User: How can a small protein grip a mostly helical patch of bacterial DNA primase, where alanines and larger hydrophobic side chains lie beside charged ones?

The target: MAHQSHLRPDSARIGTIDFPTVNRAALAALPALLGRWLPDGKKQGHEWVSRNPKRGDRKPGSFSVNLNTGRWADFAEADARGGDVISLAAYLASVTQYEAACELAKMLGLKGGAE

The starting minibinder: QSSLSLFFPDEKAQKAFLLQVYVENNKDEDASAASKRIVRKLFLNMLRSMSSEEIREIRREYRRMVKEEGAVPDEDVFDEALRR

The predicted pose of the binder on its target:
């Protein structure tokens, strides 16, 4: 490890990301996001219903995302659920919620994070 | 398993996606007024940071992305925003 300032303390003064701001923007863009993340899904009322891509060809239509709230769940797997778009992205991409928030901020052109 | 492939590694693709979001949200009759305000602000902030050359490149990428998805690009909404 170099003794340079590799910013291990996360430079708590830099890179703060506002999860509520990211979630609101992601919710507004959610139909387009789901068209790319869950392309085999379809809108049924206020829900996007698809297979869970992390389980492959398990139960069709078991994964559901509410387009008005960003809440999501896989009915076939009790621990696969969340309350917002950041948690959905983190689940689908297998990354932390912080990493998902940063990447969503980039996709949406938000300046509220690490820039 | 889908890793970071859910997110675009390319800034050009990220901006083209935001253009797609703007066009689709603008035409979406079910989108709330609050949603439309948020998306419009995101889009205009993006444009503010772009040169004319970058705008041309992003327009080309948007066309490519939408056609690959089997849809027809809708540039009228985008062109109207640029004139403002």
């Amino acid at each position: 490890m170099a003794h340079q300032s590799h910013l291990r303390p996360d430079s708590a003064r830099i890179g703060t990301i506002d999860f509520p701001t990211v979630n609101r923007a992601a919710l507004a863009a959610l139909p387009a996001l789901l068209g790319r993340w869950l392309p085999d899904g379809k809108k049924q009322g206020h829900e996007w219903v698809s297979r869970n891509p992390k389980r492959g060809d398990r139960k069709p239509g078991s994964f559901s995302v509410n387009l008005n709230t960003g809440r999501w769940a896989d009915f076939a797997e009790a621990d696969a659920r969340g309350g917002d778009v950041i948690s959905l992205a983190a689940y689908l991409a297998s990354v932390t919620q912080y990493e998902a928030a940063c990447e969503l901020a980039k996709m949406l052109g938000l300046k509220g994070g690490a820039e | 398993q889908s890793s970071l492939s859910l997110f675009f590694p390319d800034e050009k693709a990220q901006k083209a996606f935001l253009l797609q979001v703007y066009v689709e949200n603008n035409k979406d009759e079910d989108a709330s007024a609050a949603s439309k305000r948020i998306v419009r602000k995101l889009f205009l902030n993006m444009l503010r940071s772009m040169s004319s050359e970058e705008i041309r490149e992003i327009r080309r990428e948007y066309r490519r992305m939408v056609k690959e998805e089997g849809a027809v690009p809708d540039e009228d909404v985008f062109d109207e925003a640029l004139r403002r």

Model: It has to cover nonpolar surface while leaving those charges water or a partner. All structures here are computed, and every change in binding is a model's prediction rather than a measurement. Each round mutates the parent, the best binder so far.

User: Would you keep F17→Y + V21→F or drop it?

Model: Drop it; predicted binding suffers badly. On the binder's first helix, F17 lay against target A32, L33, R36 and M107, and V21 against A29. The variant has no reliable pose, perhaps because the larger side chains crowd the interface.

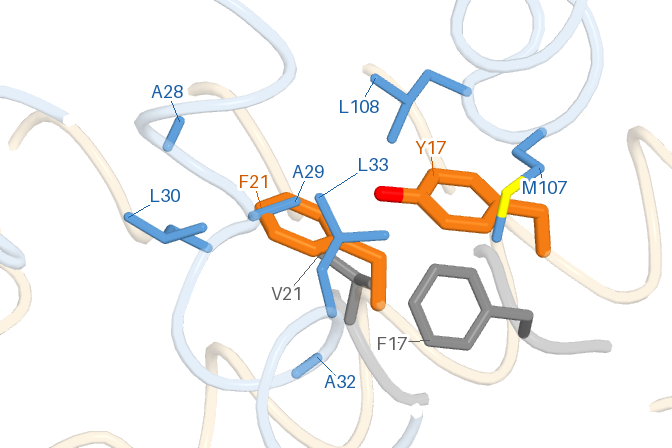
F17→Y + V21→F overlaid on the parent's pose near target A29, L33 and M107, with old side chains gray, new ones orange and target residues blue. Only one of the repeated predictions is pictured each time, with dashes for its possible hydrogen bonds; the discussion ignores those that don't recur across predictions.

User: Should I expect L6→A + F7→N to boost binding?

Model: No, expect a decline. In the binder's N-terminal loop, L6 covered target W37, L92 and A93, and F7 a patch including L104 and M107. Both replacements largely let go. Binder L4 moves in, apparently without making up the lost hydrophobic contact.

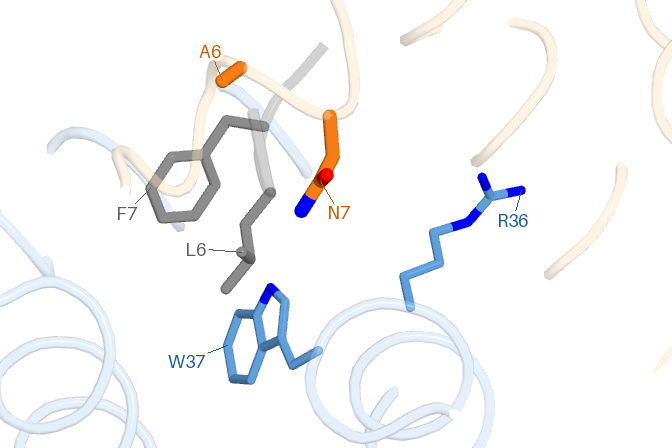
L6→A + F7→N near target R36 and W37, with the parent overlaid on the new pose.

User: Does S3→E + L6→M enhance binding?

Model: No, predicted binding is about unaltered. Methionine, also nonpolar, preserves leucine's packing and backbone hydrogen bond to target W37, while E3 settles against target A93.

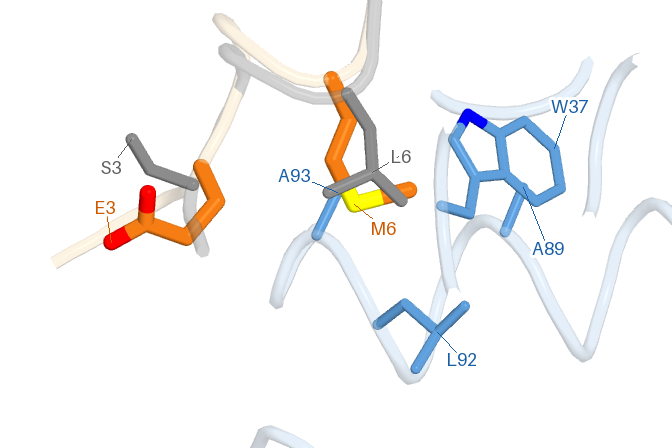
S3→E + L6→M beside target W37, L92 and A93.

User: How does A34→E fare against the parent?

Model: Better in the prediction, so it becomes the parent. On the second helix, alanine had no stable contact, whereas glutamate grazes target R24. Opposite charges may help, though no salt bridge appears. Binder Q14 also gains a hydrogen bond to the target's K106 backbone.

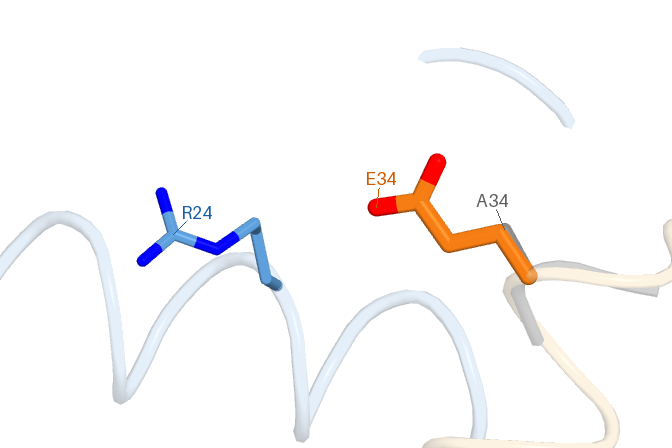
A34→E near target R24.

User: What's the binding outcome of L4→M?

Model: No meaningful predicted shift. This loop position gains contact with target E103, while binder I38 loses touch with target R24.

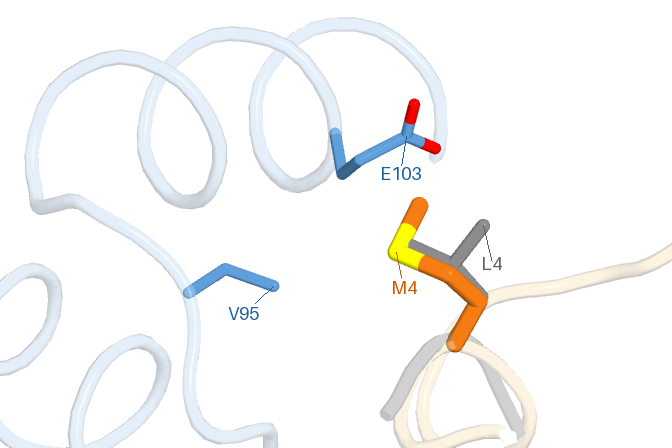
L4→M near target V95 and E103.

User: Keep or drop F17→R + D30→E?

Model: Drop it; modelled binding falls steeply, and no credible pose remains. Binder D30 had a salt bridge to target K43. Glutamate preserves that charge, so the likelier culprit is arginine, placed on F17's largely nonpolar seat beside positive target R36.

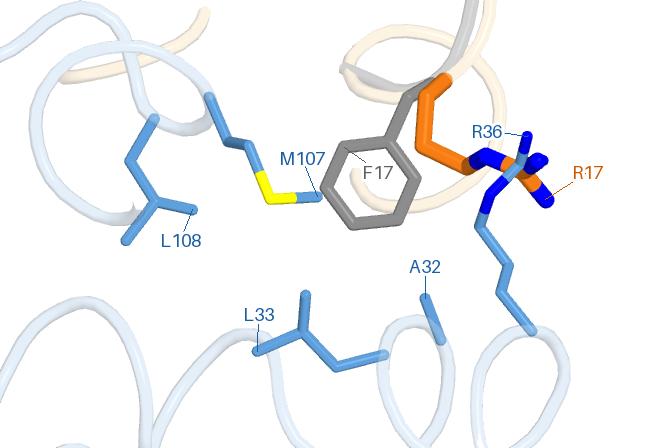
F17→R overlaid on the parent's pose near target L33, R36 and M107.

User: Should I expect a boost from F17→Y + L42→V?

Model: No, a decline is predicted. Tyrosine hydrogen-bonds to the backbone of target A32 and L33, but binder L6 leaves target W37. On the second helix, the shorter valine holds target L108 and loses A25 and L110. Either mutation could be responsible.

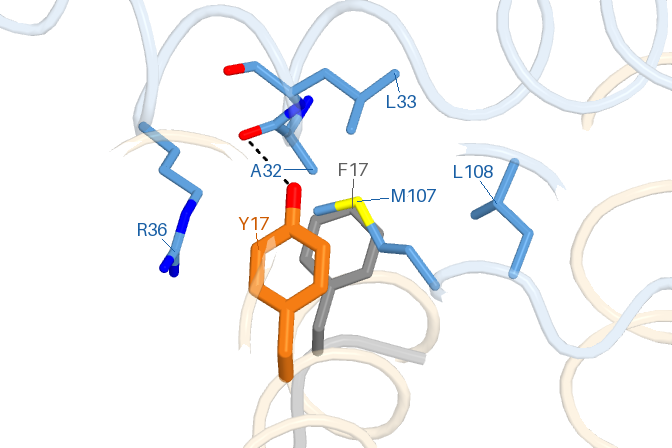
F17→Y among target A32, L33, R36 and M107.

User: Does S3→L + L6→Y strengthen binding?

Model: No, computed binding stays level, although the loop shifts. Position 3 releases target A93, and Y6 makes a backbone hydrogen bond to target R36. Binder F7 takes over target W37 and L92, giving up A89, E103 and M107.

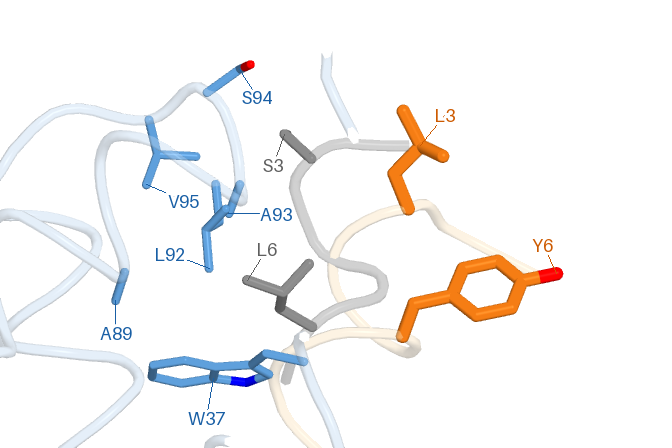
S3→L + L6→Y near target W37, L92 and A93.

User: How does I38→D compare?

Model: It is predicted to fare worse. From the second helix, isoleucine covered target R24, A25 and A28; aspartate keeps only R24. A carboxylate is presumably a poor cover for two alanine methyl groups.

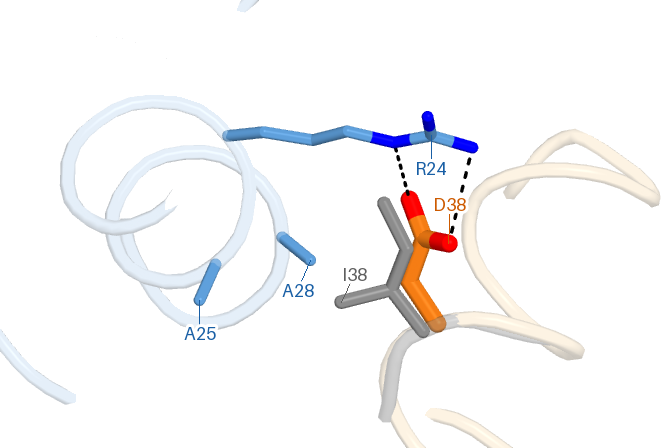
I38→D beside target R24, A25 and A28.

User: What comes of L6→I + K41→H?

Model: No real change in predicted binding. Isoleucine retains target W37 and A93, trading L92 for A89. Binder K41 only brushed target E115, so histidine has little to lose.

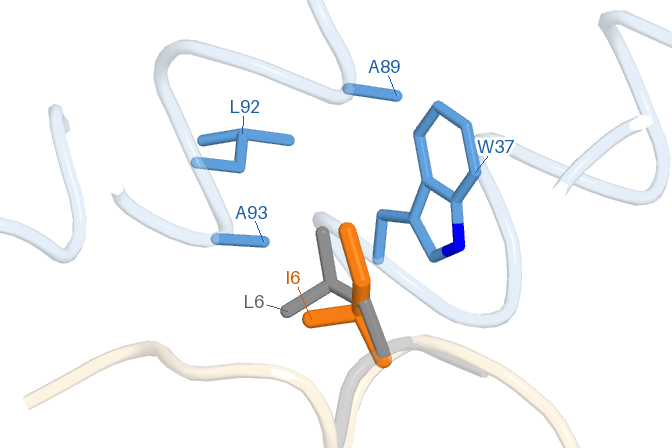
L6→I among target W37, A89, L92 and A93.

User: Would you keep D28→M?

Model: No; binding suffers in the model. This loop aspartate lightly touched target P31 and K43, and methionine grazes only P31. Losing a negative charge near the lysine may be the cost.

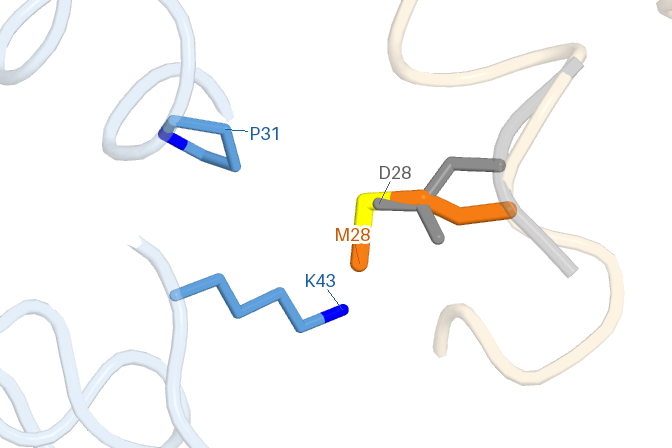
D28→M near target P31 and K43.

User: Should I expect L6→F + E24→T to help?

Model: Yes, a boost is predicted, and both carry forward into the parent. On the first helix, E24 skimmed target A32, whereas threonine rests on P31. F6 bonds through its backbone to target R36, passing W37 and L92 to binder F7. Y6 gave a similar shift without a gain, which hints at threonine, but neither mutation is tested alone.

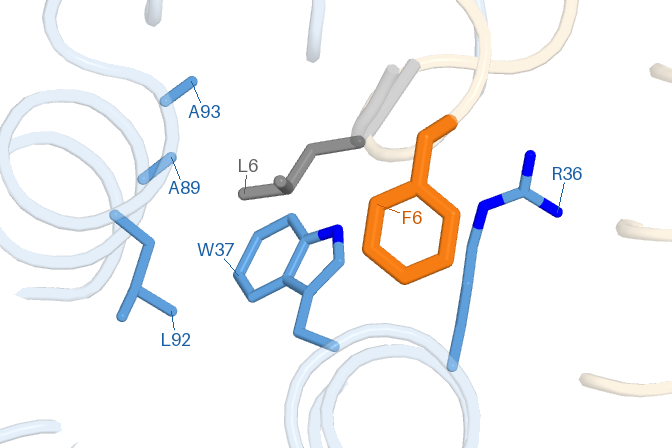
L6→F near target R36, W37 and L92.

User: Does Q20→H + D30→E improve binding?

Model: No, it reduces predicted binding. Histidine, on the first helix, leans more fully on target A32, and E30 maintains the salt bridge to target K43. However, binder D28 loses the bridge it makes to K43 in this parent, so the longer glutamate may disturb that shared arrangement.

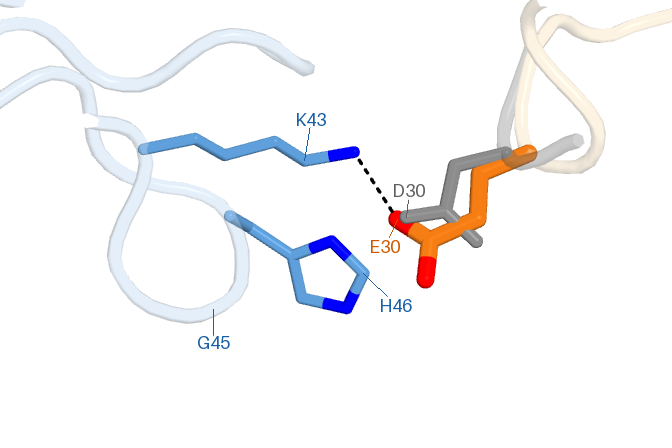
D30→E near target K43 and H46.

User: How does V21→A measure up?

Model: About equally, by prediction. Valine sat on target A29 and A32, while alanine just reaches A32. Binder V39 picks up A29, and binder S35 hydrogen-bonds to the target's A28 backbone, possibly compensating.

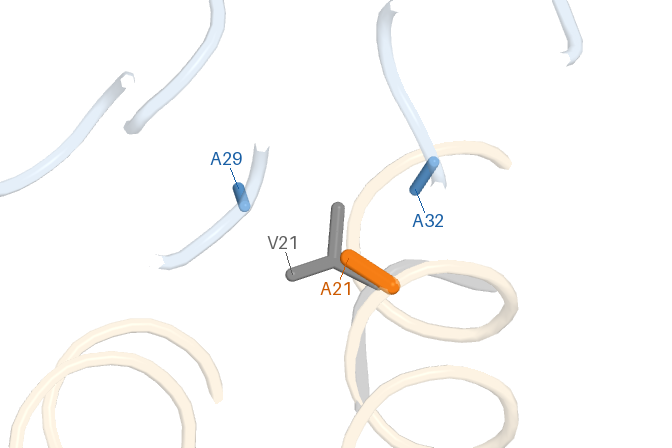
V21→A beside target A29 and A32.

User: What's the outcome of Q20→W?

Model: No meaningful shift is expected. Tryptophan lies against target A32, which glutamine scarcely reached, but covering one small side chain seems to add little.

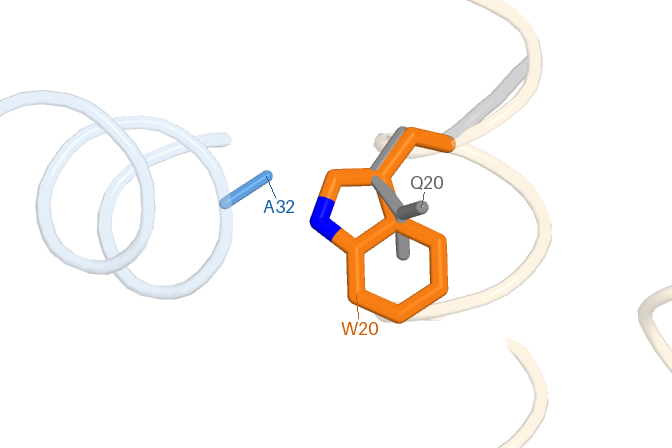
Q20→W beside target A32.

User: Keep F6→D or drop it?

Model: Either way; predicted binding doesn't move, so the parent stays. Aspartate makes the same hydrogen bond to target R36. That bond uses the binder's backbone, which probably explains why the ring is dispensable.

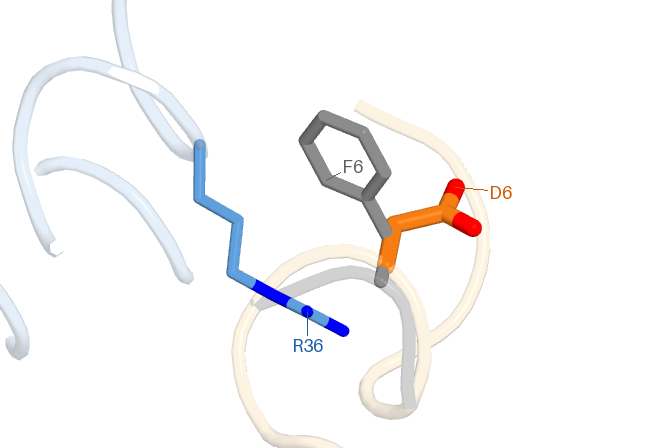
F6→D beside target R36.

User: Is a boost likely from E34→Y + L42→Y?

Model: No, expect a large decline. Y34 lies against target R24 but lacks glutamate's charge. Y42 reaches target A25 and hydrogen-bonds to E115, keeping L110 but abandoning L108. The lost charge and lost leucine contact may both matter.

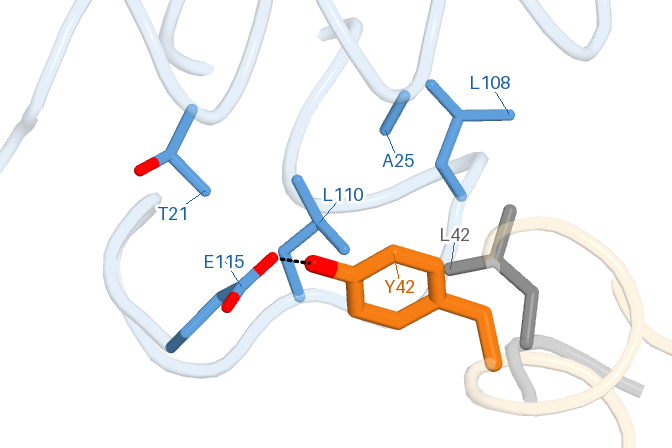
L42→Y among target A25, L108, L110 and E115.

User: Does Q20→V + L42→R enhance binding?

Model: No, it sharply reduces predicted binding. Valine, like glutamine, only skims target A32. Arginine turns firm packing on target L108 and L110 into glancing contact, and the N-terminal loop rearranges. A charge against those leucines is the likelier problem.

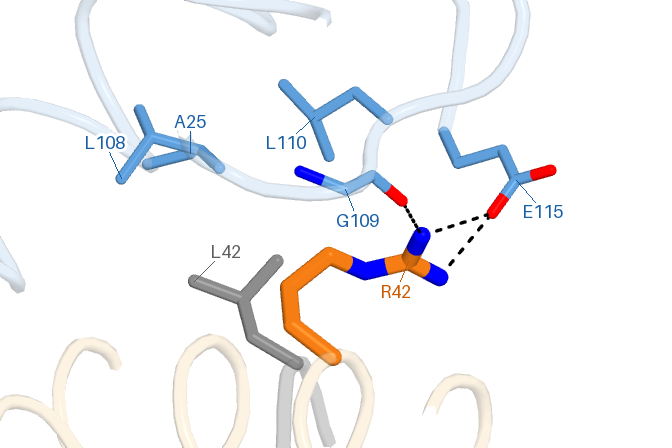
L42→R near target L108, L110 and E115.

User: How does Q14→G + L18→F fare?

Model: Far worse in the prediction. Glycine forfeits glutamine's hydrogen bonds to the backbone of target K106 and M107, and may loosen the first helix. F18 adds target M107 to leucine's contact with L108, but its separate effect is unknown.

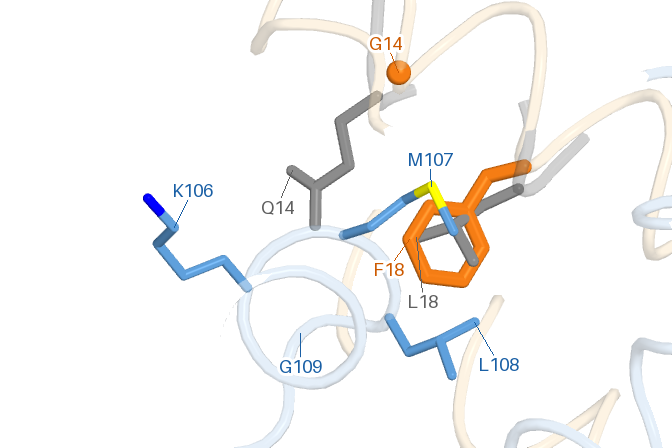
Q14→G + L18→F near target K106, M107 and L108.

User: Which design is best overall, and what does this target want?

Model: The best carries L6→F + E24→T + A34→E, and is predicted to bind far better than the start, with a confidently modelled interface.

Its sequence: QSSLSFFFPDEKAQKAFLLQVYVTNNKDEDASAESKRIVRKLFLNMLRSMSSEEIREIRREYRRMVKEEGAVPDEDVFDEALRR

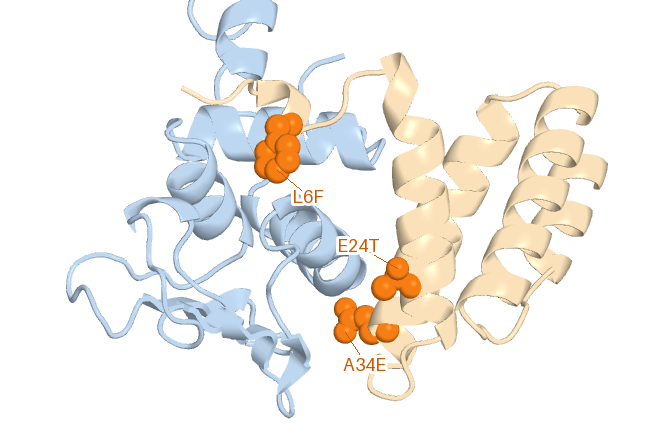
The final complex, with the target pale blue, the binder pale orange and side chains changed from the start as orange spheres.

The predictions favor hydrophobic cover from the binder's N-terminal loop and first two helices. In the loop, F7 covers target W37, L92 and A93, while F8 now fills the patch around L104 and M107. On the helices, F17 meets target A32, L33 and M107, I38 meets A25 and A28, and L42 meets L108 and L110.

Around that core, they favor binder aspartates 28 and 30 at target K43, glutamate 34 near target R24, and glutamine 14 bonding to the backbone of target K106 and M107. Threonine 24 on target P31 may also help.

Binder position 6 tolerates varied side chains, 20 accepts tryptophan and 21 alanine. The predictions argue against charge at 17, 38 or 42, tyrosine at 17 or 42, and shrinking 6 and 7 together, though most of that evidence comes from paired mutations.